# Mutating a minibinder against a bacterial acyltransferase

The target was a bacterial acyltransferase.

Target sequence: MKCATGGGRRAGKDVYKTIHIKEKCWIGAEVLILPGVTIGKGCVVAAGAIVTTDVEENTMVAGVPARIIKRLPVL

Starting minibinder: SDYRIDEVAEEYLKLGFSKEDAREVLELARDAGLEPVSVGRFRSSSQDGVLFVFRDPRLPKDEYLVIAFPEPKVTEEAVRRAVERLVRVLRALQ

Modelled complex:
């Protein structure tokens, strides 16, 4: 998944590089992602989850704080 | 006034916020010690959503806090609740 900001030209591409949500993720509503956290490729983050630590690729997490629910197939 | 806040407010306006509502959300975050950074969009095969991006100035550069919504229609109230929740979480971690 690629993220795009609506910021001015000075804030454009550099912000995308620093947001650590990798491609092919599905992100639920009101998910909070704390500083320094990377969400790996192909993850599912359930609605309302608070992600406090890195999420390994192809993993479903949920809850407060987010915990691994299950591993997902590689796509 | 703070032109950085005005720049980020413009991004909120593009989502349909009134100028007043955008400023209230942004000032709420700033009063809690967070710097509003931008609004992002993310798209996948199943989602067309928005990201509200903040920075804690006490943390290293390039470490951001993100509130994500899976659709672009987001009310001011929903964002305000999410910011308040973020602030409470950050306080509990300290």
């Amino acid at each position: 998944m690629k993220c795009a900001t609506g910021g001015g030209r000075r804030a454009g591409k550099d912000v995308y590089k620093t947001i650590h949500i990798k491609e092919k993720c599905w992100i639920g509503a009101e998910v909070l992602i704390l500083p320094g956290v990377t969400i790996g490729k192909g993850c599912v983050v359930a609605a309302g989850a608070i992600v406090t630590t890195d999420v390994e690729e192809n993993t479903m997490v949920a809850g407060v704080p987010a915990r691994i629910i299950k591993r997902l197939p590689v796509l | 006034s703070d032109y950085r806040i005005d720049e980020v407010a413009e991004e909120y306006l593009k989502l349909g916020f009134s100028k007043e509502d955008a400023r209230e959300v942004l000032e709420l975050a700033r009063d809690a010690g967070l710097e509003p950074v931008s609004v992002g969009r993310f798209r996948s095969s199943s989602q067309d959503g928005v990201l509200f991006v903040f920075r804690d100035p006490r943390l290293p550069k390039d470490e951001y806090l993100v509130i994500a919504f899976p659709e672009p229609k987001v009310t001011e109230e929903a964002v305000r609740r999410a910011v308040e929740r973020l602030v409470r979480v950050l306080r509990a971690l300290q």

All structures and effects on binding described here were computed, not measured.

## L65->V/V66->G

Both binder positions lay in the third strand. L65 rested on target P35, while V66 touched target I33 and hydrogen-bonded to it backbone to backbone. Predicted binding was stronger, and this candidate became the working design.

V65 still met P35, and G66 kept the backbone bond. The binder shifted, bringing its F42 against target I21 and its E63 away from target G36. Smaller side chains may have let the strand settle differently, though neither mutation was tested alone.

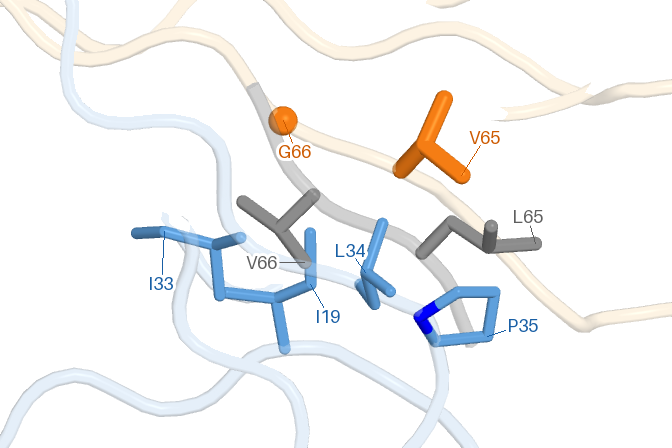
L65->V/V66->G near target I19, I33, L34 and P35, with old side chains gray, new ones orange and target residues blue. These views use one predicted model apiece and draw its polar contacts as dashes; only those that persist from model to model count as bonds in the text.

## G66->F/L86->F/L93->Y

G66 paired with target I33. In the binder's third helix, L86 contacted target L32 and L93 grazed target L34. The candidate was expected to be a much weaker binder. It could not be placed reliably on the target, perhaps because the added aromatic rings crowded the interface.

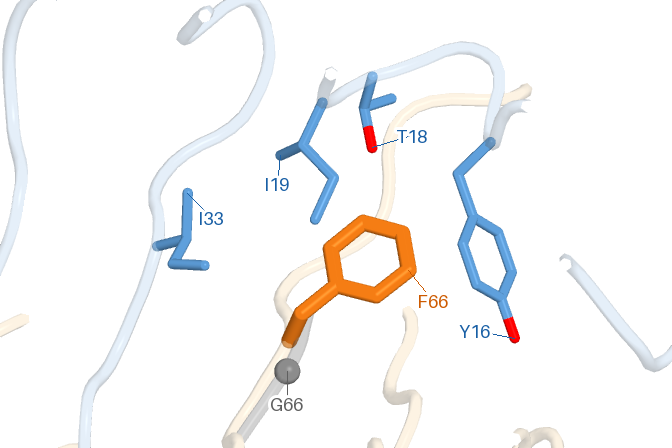
G66->F with target Y16, T18, I19 and I33.

## E63->D/P70->A

Binder loop residue E63 touched target K17 and P35, and P70, in the third strand, lay against target W26, G28 and A29. These mutations were expected to hurt badly. No dependable complex emerged. Losing proline's rigid, snugly fitted ring is a plausible cause, but the shorter acid may also have mattered.

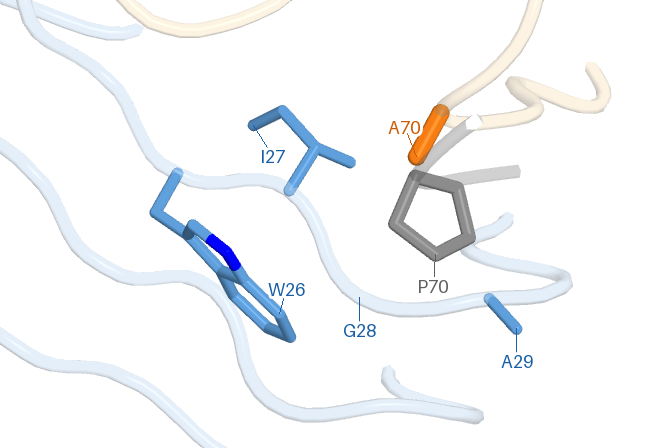
P70->A beside target W26, I27, G28 and A29.

## R41->A/R85->M

R41, in the binder's first strand, had no consistent contact in the working design. R85, in the third helix, hydrogen-bonded to the backbone of target E30 and G48 and leaned on L32, G48 and I50. Predicted binding was far weaker, and the binder's placement was uncertain. Methionine cannot donate arginine's hydrogen bonds, which makes position 85 the likelier cause.

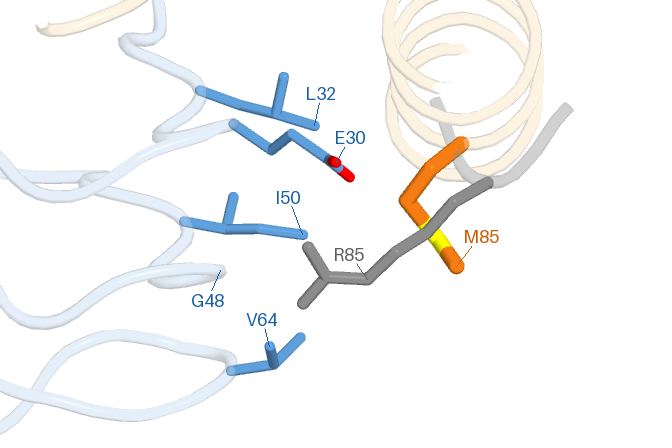
R85->M among target E30, L32, G48, I50 and V64.

## K73->Q

K73 sat in the loop after the binder's third strand, without lasting contact with the target. With glutamine there, the candidate was expected to be a much stronger binder, and it became the working design.

Q73 lay against target A29. A neutral amide is probably easier to settle on a small nonpolar residue than a charged amine, although this contact hardly explains so large a gain.

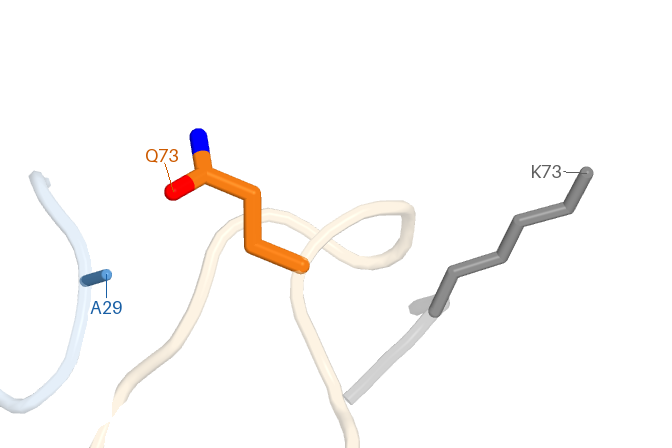
K73->Q near target A29, with the old binder laid onto the new pose.

## Y64->M/G66->W/R85->L

Binder Y64 brushed target K17, I19 and the L34 to G36 loop. G66 paired with target I33, and R85 bonded to the backbone of target E30 and G48. Predicted binding fell sharply, with no credible arrangement of the two chains. Tryptophan may have obstructed strand pairing, and leucine could not supply arginine's bonds. Either might have sufficed.

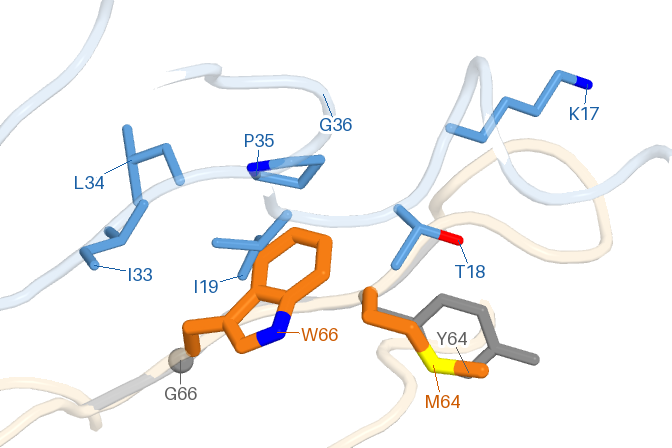
G66->W and Y64->M near target K17, T18, I19 and I33 to G36, with the variant laid onto the earlier design's pose.

## F42->M

F42, in the binder's first strand, covered target I21 and I27. Replacing it with methionine was expected to hurt. M42 reached only I27, and a new hydrogen bond from binder S46 to the backbone of target K24 did not compensate. A broad ring seemed to span the isoleucines better than a slender, flexible chain.

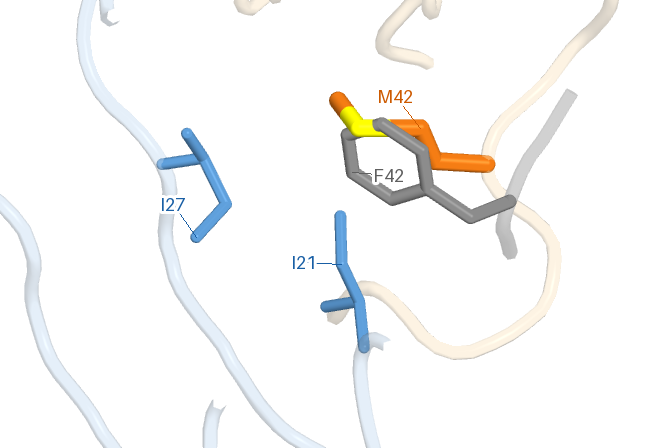
F42->M beside target I21 and I27.

## K61->R/E63->F/R81->Y

In the binder loop, K61 had no regular partner and E63 touched target P35. R81, in the third helix, formed a salt bridge with target E30. The result was expected to be a far weaker binder, and its position on the target was unresolved. Losing the charge pair could explain this, as could a bulky ring beside P35.

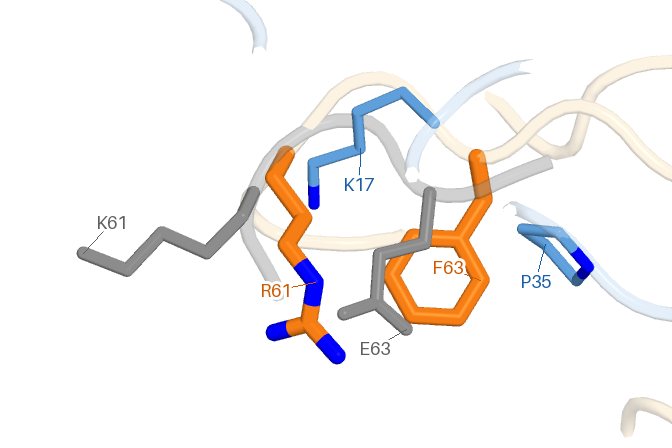
E63->F and K61->R near target K17 and P35.

## Q47->I/A82->K

Q47, in the binder's second strand, touched target W26 and I27 and hydrogen-bonded to the I27 backbone. Binder A82 sat against target E30. Predicted binding was much weaker, with no trustworthy pose. Isoleucine lacks a bonding amide, and lysine, despite complementing E30 in charge, may have been too long for alanine's space.

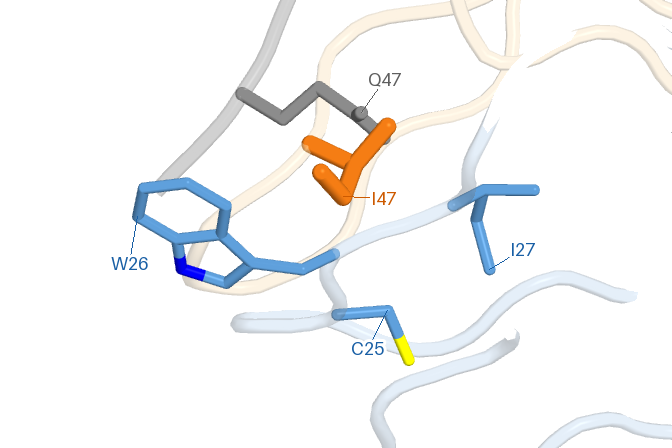
Q47->I near target C25, W26 and I27, with the variant laid onto the earlier design's pose.

## L51->Y/E63->F/L93->H

L51, in the binder's second strand, contacted target I19. E63 met target P35, and L93 just reached target L34. Together the mutations were expected to hurt severely, leaving no well-defined complex. Tyrosine may have fitted poorly against I19, but E63->F had now appeared in two unfavorable combinations and was also suspect.

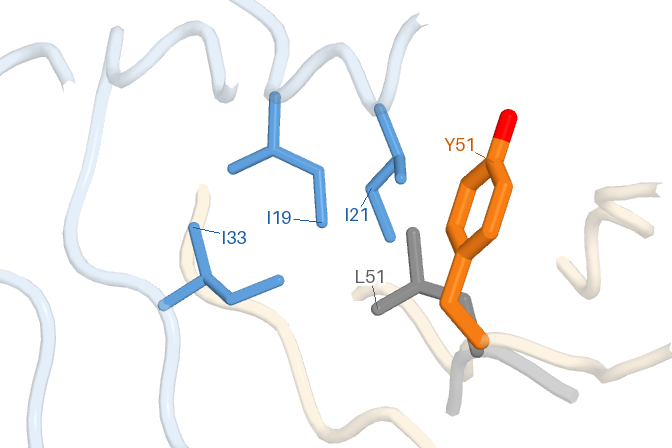
L51->Y with target I19, I21 and I33.

## R41->M/F42->S

Binder R41 still lacked a steady partner, whereas F42 lay across target I21 and I27. Predicted binding was far weaker.

Neither new side chain held a contact. The binder moved, its S44 engaging target I21 and K24, while its Q47 lost packing against target I27 and its Q73 left target A29. Together with F42->M, this suggested that the isoleucines needed a large hydrophobic cover, although R41->M may have contributed.

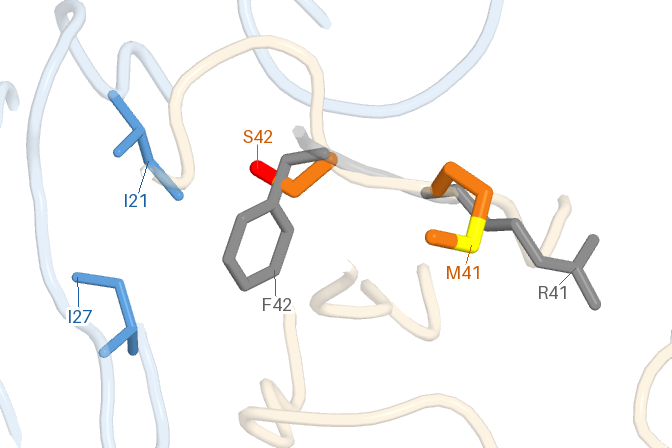
R41->M/F42->S near target I21 and I27.

## R85->V

Binder R85 bonded to the backbone of target E30 and G48 while lying along L32 and I50. With this mutation alone, the candidate was expected to be a much weaker binder.

V85 retained only the L32 contact. Arginine apparently did two jobs, its aliphatic stem covering hydrophobic residues and its tip reaching backbone carbonyls. This also fitted the earlier candidates carrying methionine or leucine here.

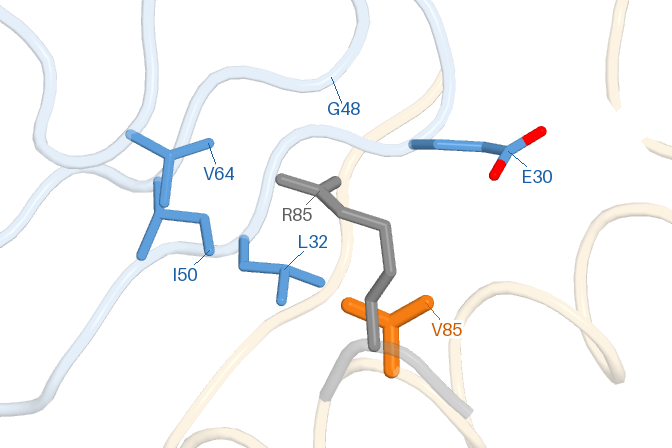
R85->V among target E30, L32, G48, I50 and V64.

## A68->E/A78->G/V89->I

Binder A68 paired through its backbone with target E30 and V31. In the third helix, A78 skimmed target E30 and V89 touched target I50. The combination was expected to hurt greatly, and no convincing pose was found. Glutamate may have buried a charge among hydrophobic residues, while glycine could have loosened the helix.

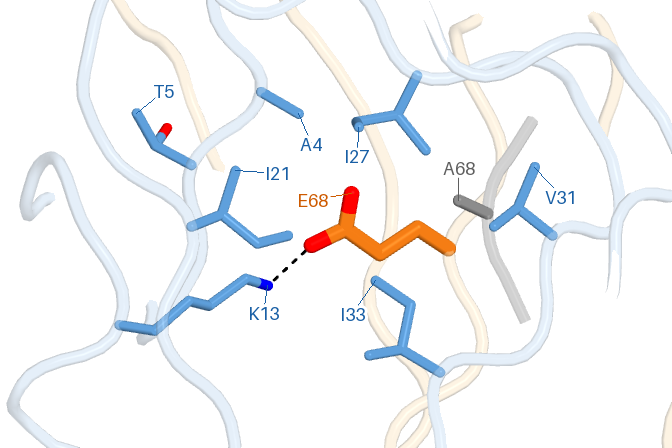
A68->E with target A4, T5, K13, I21, I27, V31 and I33.

## F69->R

F69, in the binder's third strand, rested on target A29 and E30. Arginine made predicted binding much weaker, and the binder no longer docked reliably. Any attraction to E30 seemingly failed to replace the ring, which may have supported the binder's own fold as well as the interface.

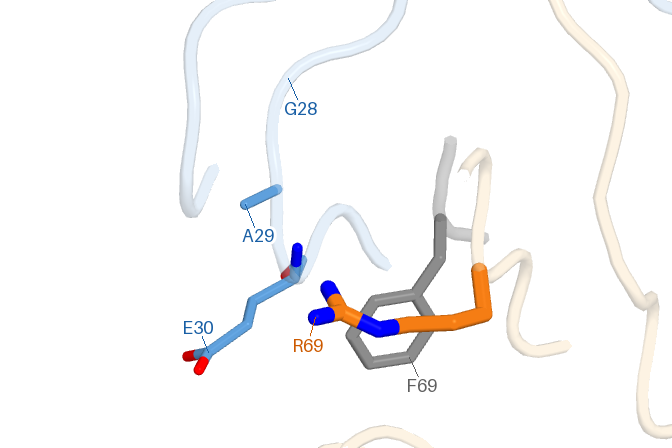
F69->R beside target G28, A29 and E30.

## D62->G/E63->G/E84->R

Of these binder acids, only E63 had a persistent contact, with target P35. D62 adjoined it in the loop, and E84 lay in the third helix. The candidate was expected to be a stronger binder and became the working design.

G63 only grazed P35, and G62 and R84 had no stable partners. However, binder L59 and K61 now closed onto P35, and L51 reached target M1. The glycines may have let the loop wrap closer, though their effect could not be separated from that of E84->R.

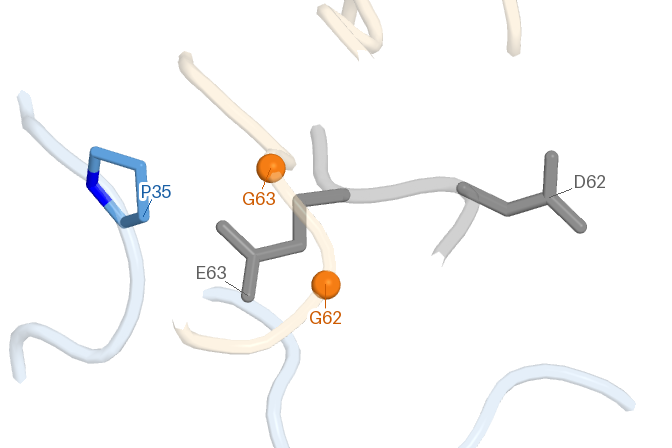
D62->G and E63->G near target P35.

## S45->D/D48->L

Binder loop residue S45 lightly touched target K24, and D48, in the second strand, had no steady contact. Predicted binding was essentially unchanged, so the working design stayed. Neither replacement engaged the target, and binder L51 lost target M1. Both positions appeared peripheral, and aspartate formed no salt bridge with K24.

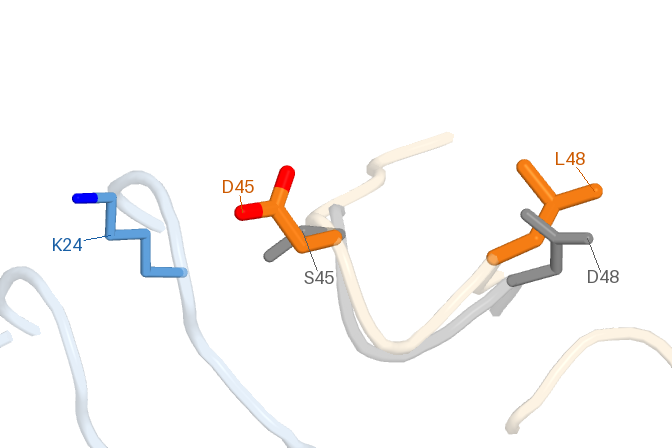
S45->D/D48->L near target K24.

## Y64->V

Binder Y64 made glancing contacts with target T18, I19, L34 and P35. Valine was expected neither to help nor to hurt, and it was not carried forward. V64 instead met target V15 and Y16, suggesting that one modest set of contacts had replaced another.

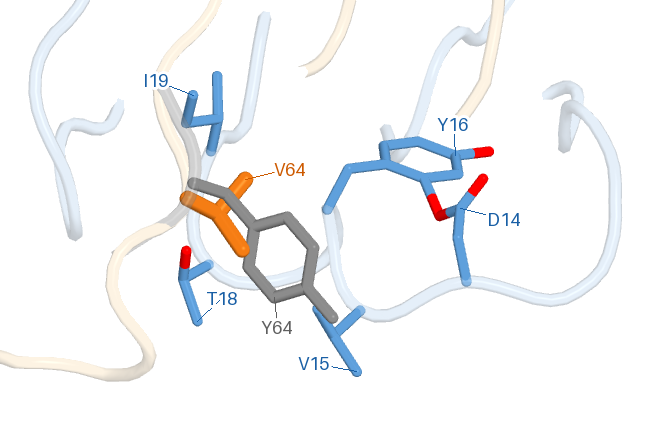
Y64->V with target D14, V15, Y16, T18 and I19.

## The resulting design

The best design carried D62->G/E63->G/L65->V/V66->G/K73->Q/E84->R. Its interface was modelled with confidence, and it was expected to be a much stronger binder than the starting design.

Final sequence: SDYRIDEVAEEYLKLGFSKEDAREVLELARDAGLEPVSVGRFRSSSQDGVLFVFRDPRLPKGGYVGIAFPEPQVTEEAVRRAVRRLVRVLRALQ

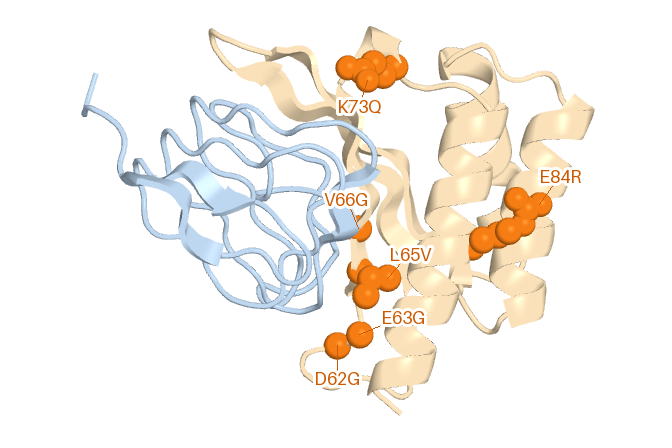
The whole final complex, with the target pale blue, the binder pale orange and side chains that differ from the start as orange spheres.

## What this target wants from a binder

The predictions favored a binder strand paired with target E30 to I33 through the backbones of G66 and A68. Small residues suited those positions, flanked by hydrophobic V65, I67, F69 and P70. Alongside, the binder's third helix covered target L32 and I50 with R85, L86 and V89, and set R81 against target E30.

Single mutations gave the clearest preferences: arginine at 85 to bond to the target backbone, phenylalanine at 42 over target I21 and I27, phenylalanine at 69, and glutamine rather than lysine at 73 beside target A29. A glycine-rich binder loop near target P35 was favored only as part of a combination, while positions 45, 48 and 64 looked tolerant.

The predictions argued against replacing R85 with a hydrophobic residue, shrinking F42 or putting arginine at 69. Less certainly, since these mutations came in groups, they also disfavored bulky rings at 63 or 66 and long charged side chains at 68 or 82.